The target is a virion structural protein, or possibly one domain of it: MSDSFQKQLLSGSTSGIGIPINATTSGSANTIHTAHPTNLHECWIAFCNNSANDVLVTLAIGGTGSTNLIPLTIPAGRGLVPVINGLVYTGSVAIKAWAATTGAIVAYGFVNEIVTI

The starting binder is an antibody Fv: VH: DVQLQESGPSLVKPSQTLSLTCSVTGDTSRYLGWSWIRKFPGNRLEYMGYVFVDGQTSYNPSLKSRISITRDTSKNQYYLDLNSVTTEDTATYYCANVGLSYWGQGTLVTVSA VL: DIVLTQSPATLSVTPGNSVSLSCRASQSVKTYLHWYQQKSHESPRLLIKFASELQSGIPSRFSGSGSGTDFTLSINSVETEDFGMYFCQQDLQLPLTFGGGTKLEIK

Here is the predicted structure of the unmutated complex.
């Protein structure tokens, strides 16, 4: 038996285009990616800040409780800022985000799907 | 590779709890977890749920609070409990890895008064 | 739940001829569609994963195609050991679901 490797789009994107993070609250958080139910998803995600000011973005992974949150400030004018760098998820874990400023943050990335047995 | 074997009673009375054991032999180190699937008379397959090696579970909503899947990783045994059974729970029960590539041979459980 | 509808329910074929089995999903499953064979008194056996990838140890007369909602399992030159039940299964989302099956039988 062997693992196989297949690149996938983020589930929140249709053709690899950016996923706007327009939500400003945890209850309305935008879904960037939902991991496969049983395969492993190695996730690579970056944010771009299209505004003139630094923006606080909160990632929520697998829930919105305090232990699920990763707050980060995304600087203006820096292009693609890596925020998830090859972390692995499964079990239909959802990666969601909201931003302090609507209309500023766009998510980009991809997933390597590792089919496990 | 691994081999899976289901065991447990073949006859259960209505309202009782159906309890089955999946015993796994071989090198389990690469496996994320284990699943239970059942096949009803008439060849309909139903995915029941899984347990990951870290204890995380997922259950088919159709079984709701009736199902519990647990594990004893030191014994490589994985357990299915299905509460409050009816004759509609009569089926052949299989365990498998979560990738559904290795299946046990199945065990027929009949629910009858 | 994602419903998988298989057709035909029964398919009679003379060994040596080729057949195609259909599976239709109630919503897109992308390529997360897998095919299983189950012979009488045996457990299911994985044939095709991800719509078209032949599982190790499966004869090359089996092939799969499709994506989204419409999928086909093809058996070129059916052999006597191929008779039995065939199921499609999706794992795009929970709960994982199976099709109702196609019985392949000797004509």
């Amino acid at each position: 038996m062997s693992d196989s490797f297949q690149k996938q789009l983020l589930s929140g994107s249709t053709s690899g285009i950016g996923i706007p993070i327009n939500a400003t609250t945890s209850g309305s958080a935008n879904t960037i990616h939902t991991a496969h139910p049983t395969n492993l998803h190695e996730c690579w995600i970056a944010f771009c800040n299209n505004s003139a000011n630094d923006v606080l973005v909160t990632l929520a992974i697998g829930g919105t409780g305090s232990t699920n949150l990763i707050p980060l400030t995304i600087p203006a004018g820096r292009g693609l800022v890596p925020v998830i760098n090859g972390l692995v998820y499964t079990g239909s874990v959802a990666i969601k985000a909201w931003a302090a400023t609507t209309g500023a943050i766009v998510a980009y990335g991809f997933v390597n799907e590792i089919v496990t047995i | 590779d691994v081999q899976l074997q289901e065991s447990g009673p073949s006859l259960v009375k209505p309202s009782q709890t159906l309890s089955l054991t999946c015993s796994v032999t071989g090198d389990t180190s690469r496996y994320l977890g284990w699943s239970w699937i059942r096949k009803f008379p008439g060849n309909r397959l139903e995915y029941m749920g899984y347990v990951f090696v870290d204890g995380q579970t997922s259950y088919n909503p159709s079984l709701k609070s009736r199902i519990s899947i647990t594990r004893d990783t030191s014994k490589n045994q994985y357990y299915l409990d299905l509460n409050s059974v009816t004759t509609e729970d009569t089926a052949t029960y299989y365990c498998a890895n979560v990738g559904l590539s290795y299946w046990g041979q199945g065990t027929l459980v009949t629910v009858s008064a | 739940d994602i419903v998988l509808t298989q057709s035909p329910a029964t398919l009679s074929v003379t060994p040596g001829n080729s057949v195609s089995l259909s599976c239709r999903a109630s919503q897109s499953v992308k390529t997360y569609l897998h095919w299983y064979q189950q012979k009488s008194h045996e457990s299911p056996r994985l044939l095709i994963k991800f719509a078209s990838e032949l599982q190790s140890g499966i004869p090359s007369r089996f092939s799969g195609s499709g994506s989204g909602t419409d999928f086909t399992l093809s058996i070129n030159s059916v052999e006597t050991e191929d008779f039995g039940m065939y199921f499609c299964q999706q794992d795009l989302q929970l709960p994982l679901t199976f099709g109702g099956g196609t019985k392949l039988e000797i004509k």

Numbering is sequential along each chain. Binder residues are marked VH or VL. All structures and outcomes here come from a computational model and remain untested by experiment.

The site joins the target's H36–L40 and T90–S92 stretches with residues near both chain ends. Initially, VH Y50, VH V98, VL D91 and VL L94 gather around target H36–T38, and VH F52 lies against target T90 and G91. VL Y32 meets target H36 and E113, VL F50 covers target V115, and VH Y31 and N97 rest on target I117. Each variant is built on, and compared with, the running best, at first the starting design.

Q: What happens with VH Y31Q and VL Y32S?

A: The pair is predicted to be strongly deleterious, with no reliable placement on the target. VH Y31 packs on target I117, while VL Y32 packs on target H36 and E113 and hydrogen-bonds to the latter. Losing both rings plausibly removes too much contact surface. The starting design stays.

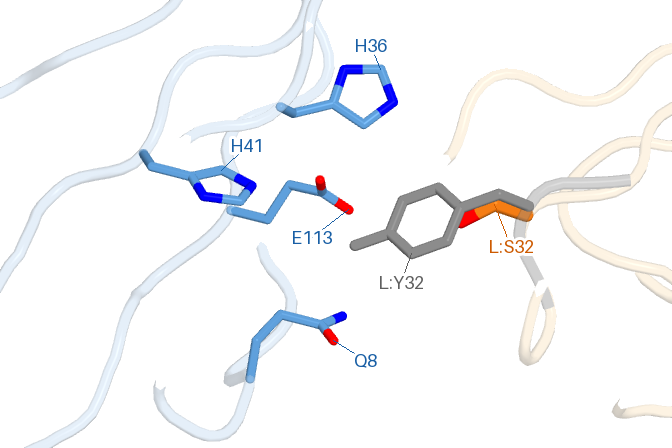
VL Y32S is overlaid on the earlier pose near target H36 and E113, with the old side chain gray, the new orange and target residues blue. Throughout, dashed lines are the polar contacts of just the one model drawn; the text counts only contacts that most of the models share.

Q: How do VH F52W, VL Y32F and VL L94I fare?

A: Together they are predicted to be highly deleterious and are discarded. No dependable pose emerges. Phenylalanine lacks the hydroxyl suited to target E113, tryptophan adds bulk beside target T90 and G91, and isoleucine changes the shape facing target P37. Any of these could matter.

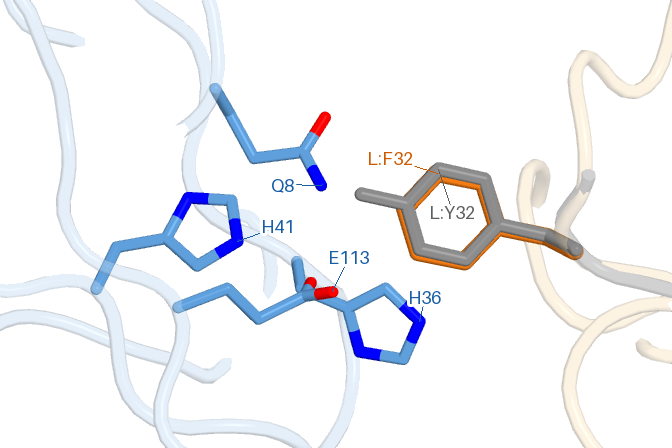
VL Y32F is overlaid on the earlier pose near target Q8, H36 and E113.

Q: What about VH G99D with VL Y32F and L94K?

A: This variant is predicted to be strongly deleterious, and its placement is uncertain. Besides removing the tyrosine hydroxyl, it puts an acid where glycine grazes target T116 and I117, and a positive charge where leucine covers target P37. Charges may sit poorly against such nonpolar side chains.

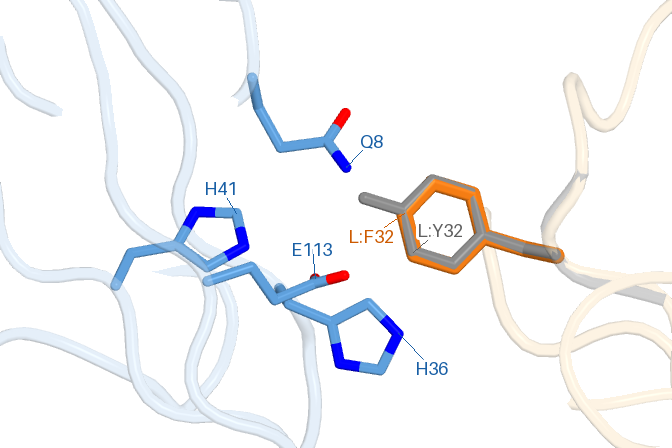
VL Y32F is laid onto the earlier pose beside target H36, H41 and E113.

Q: What follows from VH Y31G, VH Y102I and VL D91S?

A: The effect is predicted to be severely deleterious, leaving no trustworthy pose. Glycine removes the ring on target I117. VL D91 hydrogen-bonds to target H36 through its backbone, which serine could also do, but its packing there may suffer. VH Y102 has no steady target contact to lose.

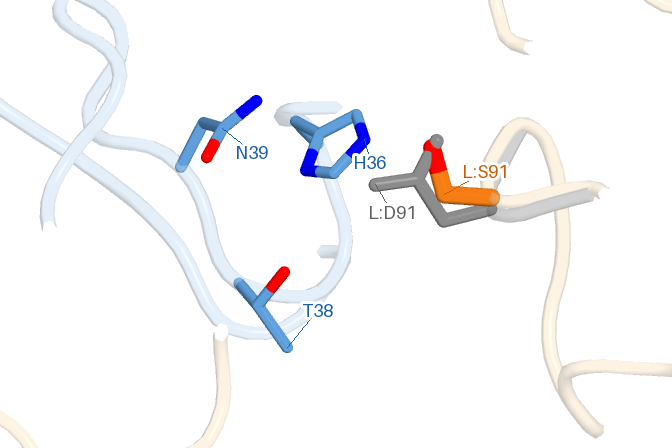
VL D91S is overlaid on the earlier pose near target H36, T38 and N39.

Q: How does the design respond to VH Y31W with VL Y32L and F50V?

A: The combination is predicted to be strongly deleterious, and the model cannot settle on a complex. It enlarges the ring on target I117 while replacing those on target H36, E113 and V115. The smaller aliphatic side chains may leave gaps, and leucine cannot hydrogen-bond to the glutamate.

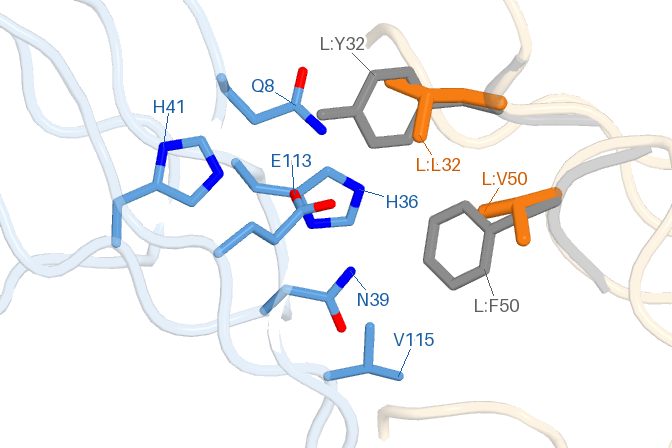
VL Y32L and F50V are overlaid on the earlier pose near target H36, E113 and V115.

Q: What do VH L32I and VL L92P do?

A: They are predicted to be highly deleterious, with no credible pose. VH L32 only brushes target T38, L40, T90, T116 and I117, and VL L92 only brushes target P37, so contacts explain little. Proline might distort the backbone next to VL D91.

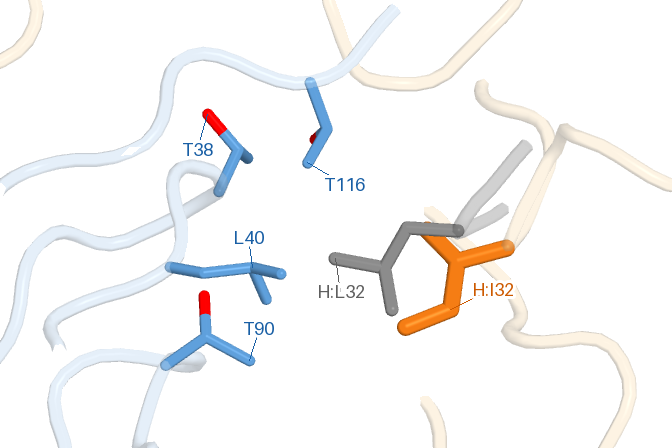
VH L32I is overlaid on the earlier pose near target T38, L40, T90 and T116.

Q: What comes of VH L32F, VH N97Q and VL Y32F?

A: This set is predicted to be strongly deleterious, so the starting design remains the running best. The pose is unresolved. Both VH side chains grow near target I117 and could crowd it. VL Y32F again removes the hydroxyl, but always appears with other substitutions, so its share is unknown.

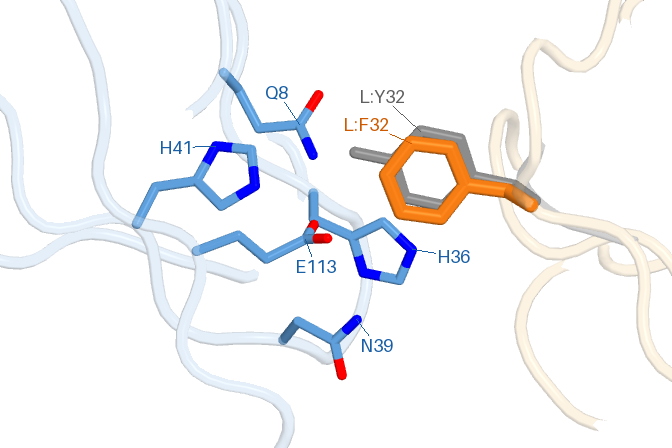
VL Y32F is superimposed on the earlier pose near target H36, N39 and E113.

Q: What is the effect of VH G99Q with VL K30R and L96F?

A: The variant is predicted to be beneficial and becomes the running best. Where glycine hardly reached the target, VH Q99 hydrogen-bonds to the backbone of target T38 and packs on target I117. VL F96 packs on target P37 and T38, whereas leucine made no steady contact. VL R30 newly grazes target Q8.

Elsewhere, VL Y32 gains a hydrogen bond to target Q8, and VL D91 loses its packing on target H36. Filling unused space probably helps, though the credit cannot be divided.

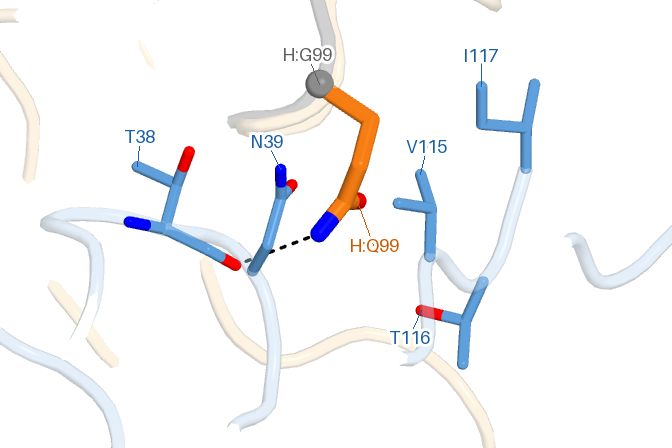
VH G99Q is shown with target T38, N39 and I117.

Q: What happens with VH R30H and VL L94I?

A: The pair is predicted to be strongly deleterious and is dropped. No reliable pose remains. In the running best, VH R30 packs on target M1 and forms a salt bridge with target D3, which the shorter, mostly neutral histidine would struggle to keep. Isoleucine may also fit target P37 less well.

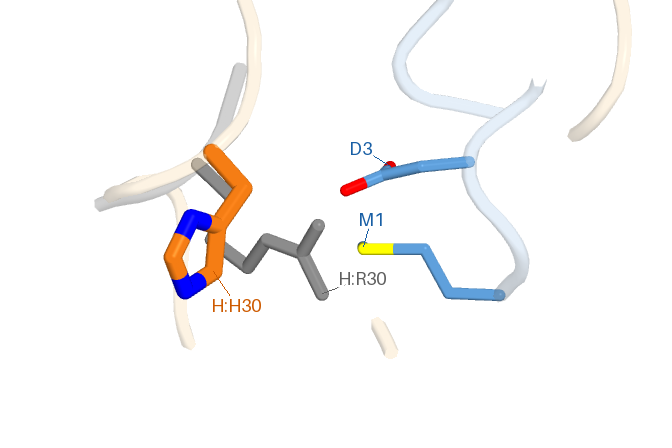
VH R30H is overlaid on the earlier pose near target M1 and D3.

Q: How do VH Y102S and VL L94Q fare?

A: They are predicted to be highly deleterious, and the complex is poorly defined. VH Y102 makes only glancing contact with target M1. Glutamine at VL 94 puts a polar amide where leucine packs on target P37, a plausible but unisolated cause.

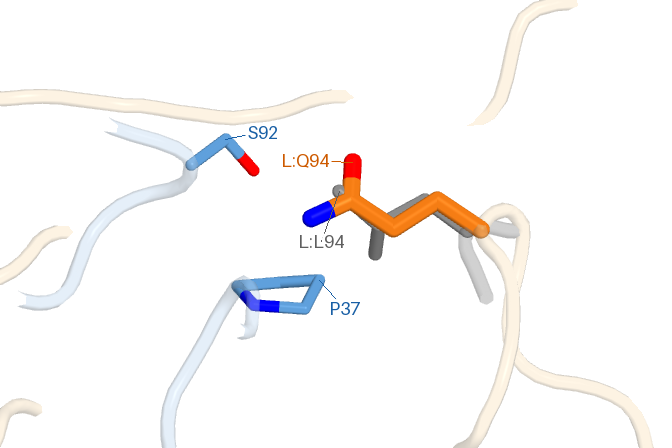
VL L94Q is overlaid on the earlier pose near target P37 and S92.

Q: What about VL R30I with VL Y32K?

A: This variant is predicted to be deleterious and is not kept. VL K32 retains the hydrogen bond to target Q8 and the packing on target E113, with which it forms a salt bridge, but loses the packing on target H36. VL I30 gives up the light touch on target Q8.

New contacts appear with target S4, Q6 and V115, while hydrogen bonds from VH Q99 to target T38 and from VL E53 to target Q6 vanish. The salt bridge apparently does not offset the losses.

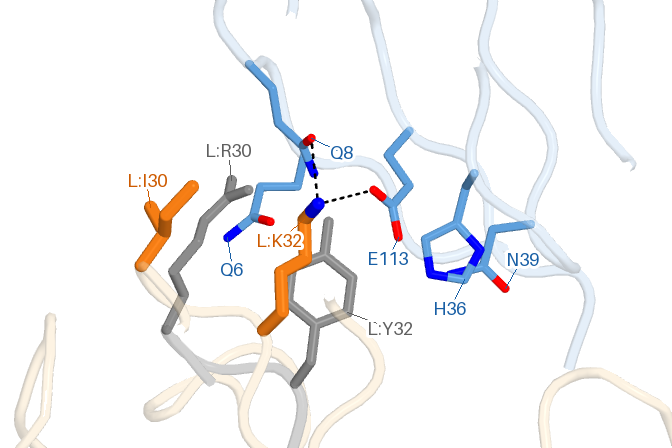
VL Y32K and R30I are shown with target Q6, Q8, H36 and E113.

Q: What follows from VH Y50V, VH S101A and VL L94V?

A: The result is predicted to be severely deleterious, without a dependable pose. Valine cannot reproduce the hydrogen bond from VH Y50 to the backbone of target P37, and both valines offer less surface to target P37 and T38. Alanine replaces a serine that packs on target I117, with unknown effect here.

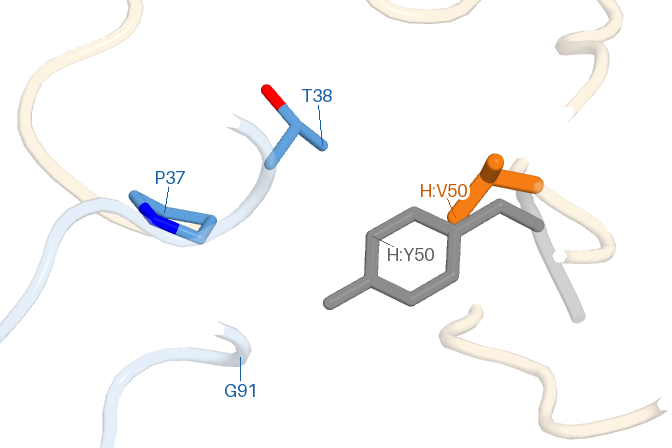
VH Y50V is shown with target P37, T38 and G91.

Q: What do VH V98L and VL Q55Y do?

A: They are predicted to be beneficial, and both enter the running best. VH L98 packs on target T38 as valine did, perhaps more snugly. VL Y55 packs on target I117, which glutamine scarcely reached. A broad ring suits that hydrophobic side chain, although either substitution could drive the gain.

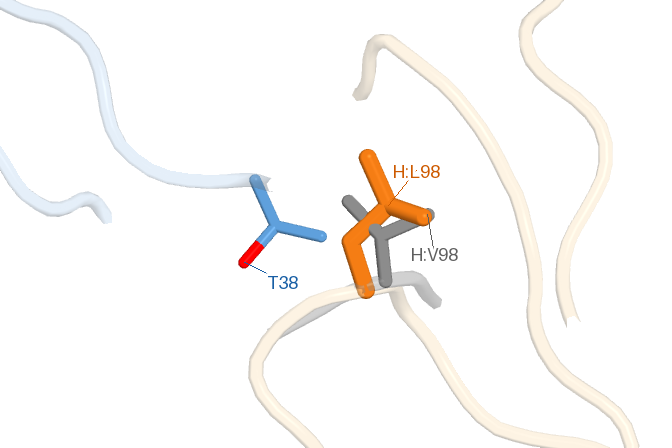
VH V98L is shown with target T38.

Q: How does the design respond to VH F52L, VH L98K and VL Y32D?

A: The trio is predicted to be strongly deleterious, with no credible placement. It removes the ring on target T90 and G91, puts a charge against target T38, and swaps the tyrosine bonded to target Q8 and E113 for an acid that may repel the glutamate. The running best stands.

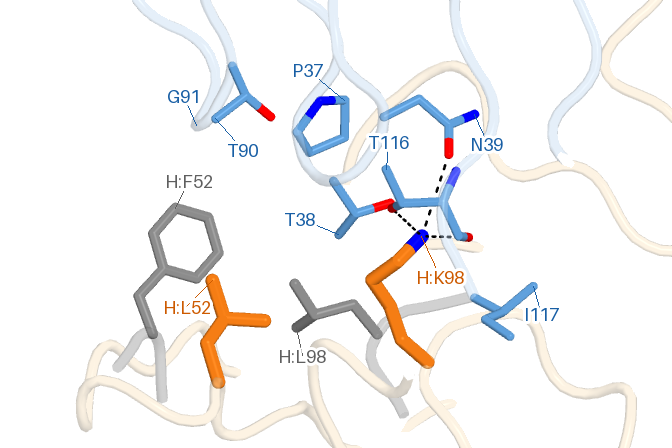
VH L98K and F52L are shown with target T38, T90 and G91.

Q: What comes of VH S101A and VL D91Q?

A: The pair is predicted to be beneficial and is carried forward. VH A101 still packs on target I117, and VL Q91 keeps the backbone hydrogen bond to target H36. VH R30 gains a hydrogen bond to target T116. The substituted residues' own contacts do not explain the gain, though shedding a hydroxyl and a charge may make burial easier.

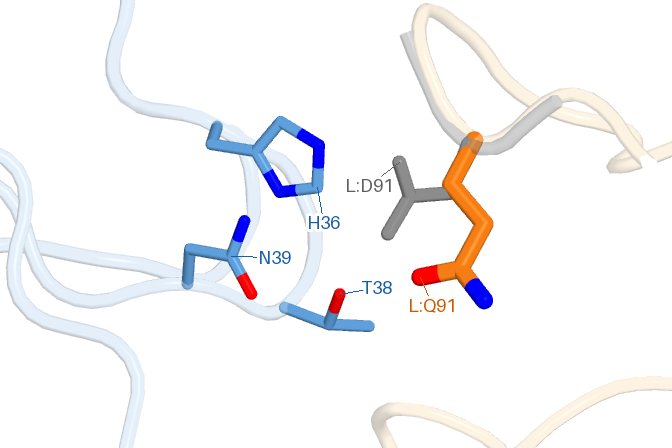
VL D91Q is shown with target H36, T38 and N39.

Q: What is the effect of VH R30Y with VL L92F?

A: It is predicted to be deleterious, and neither is kept. VH Y30 makes no steady contact, forfeiting arginine's packing on target M1, salt bridge with target D3 and hydrogen bond to target T116. VL F92 skims target P37 and loses a faint contact with target H36. Losing the arginine is the likelier cause.

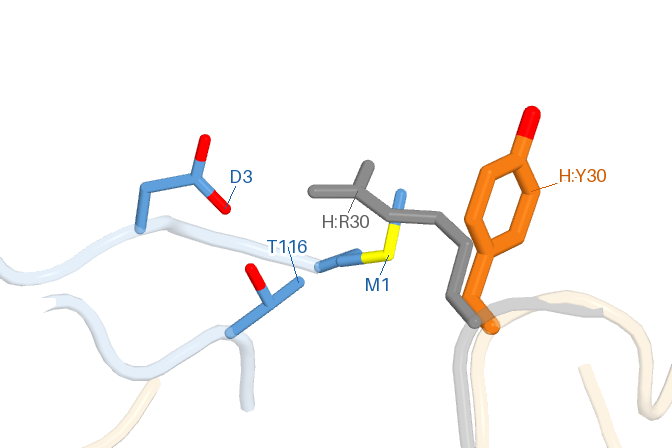
VH R30Y is shown with target M1, D3 and T116.

Q: What happens with VH Y31K and Y50D?

A: They are predicted to be highly deleterious, leaving the pose uncertain. Charged residues replace the ring that now rests on target M1 and the ring that engages target P37 and T38. Aspartate is short and normally cannot donate a hydrogen bond to a backbone carbonyl.

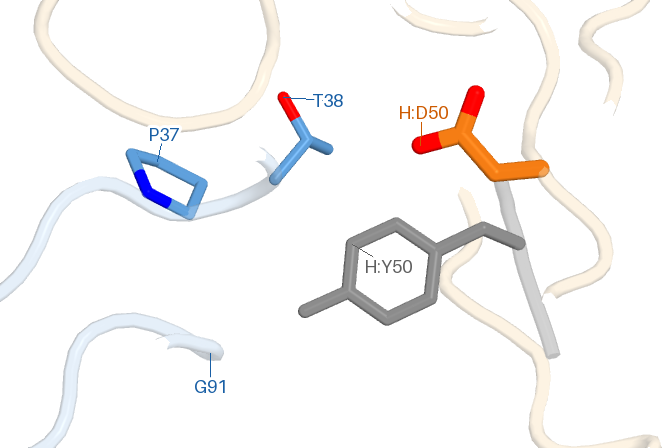
VH Y50D is shown with target P37, T38 and G91.

Q: How do VL Y55Q and F96L fare?

A: These two reversions are predicted to be strongly deleterious and are rejected. VL Q55 only grazes target I117, and VL L96 loses steady contact with target P37 and T38. VL Q91 gains a hydrogen bond to target T38, while VH R30 loses its bond to target T116. This suggests that at least one of the two rings matters greatly.

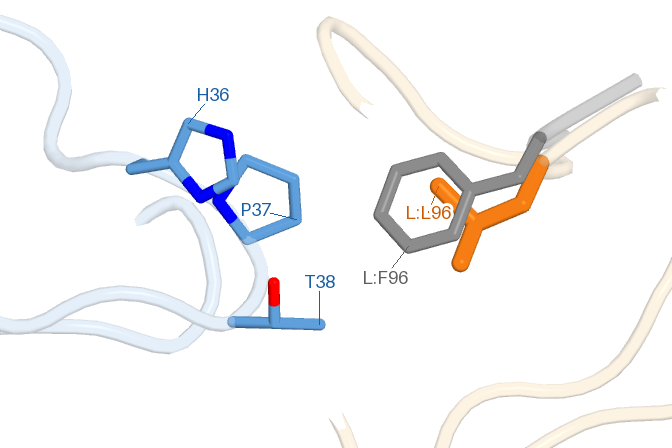
VL F96L is shown with target H36, P37 and T38.

The overall best carries VH V98L, G99Q and S101A with VL K30R, Q55Y, D91Q and L96F: VH: DVQLQESGPSLVKPSQTLSLTCSVTGDTSRYLGWSWIRKFPGNRLEYMGYVFVDGQTSYNPSLKSRISITRDTSKNQYYLDLNSVTTEDTATYYCANLQLAYWGQGTLVTVSA VL: DIVLTQSPATLSVTPGNSVSLSCRASQSVRTYLHWYQQKSHESPRLLIKFASELYSGIPSRFSGSGSGTDFTLSINSVETEDFGMYFCQQQLQLPFTFGGGTKLEIK

Together these substitutions are predicted to be strongly beneficial relative to the start, though the modelled interface is only moderately certain.

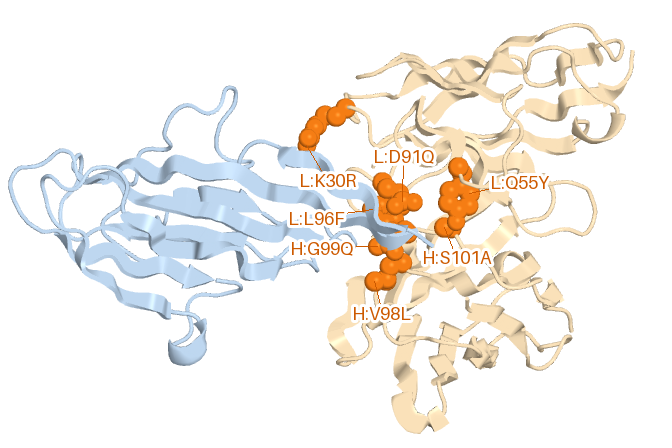
The final complex shows the target in pale blue, the binder in pale orange and the changed side chains as orange spheres.

The predictions favor enclosing target P37 and T38 with aromatic and aliphatic side chains: VH Y50, VH L98, VL L94 and VL F96. Hydrogen bonds complete this grip, from VH Y50 to the backbone of target P37, from VH Q99 to target N39 and the backbone of T38, and from the VL Q91 backbone to target H36.

They also favor covering target I117 with VL Y55, VL K49, VH Q99 and VH A101, and keeping rings at VL 50 for target V115, VH 52 for target T90 and G91, and VH 31 for target M1. The polar edges suit tyrosine at VL 32, facing target Q8, H36 and E113, and arginine at VH 30, facing target D3.

Although every variant changes several positions at once, the predictions argue against shrinking the contact rings, replacing VL Y32, VL L94 or VH R30, and adding charges against the target's P37–T38 patch.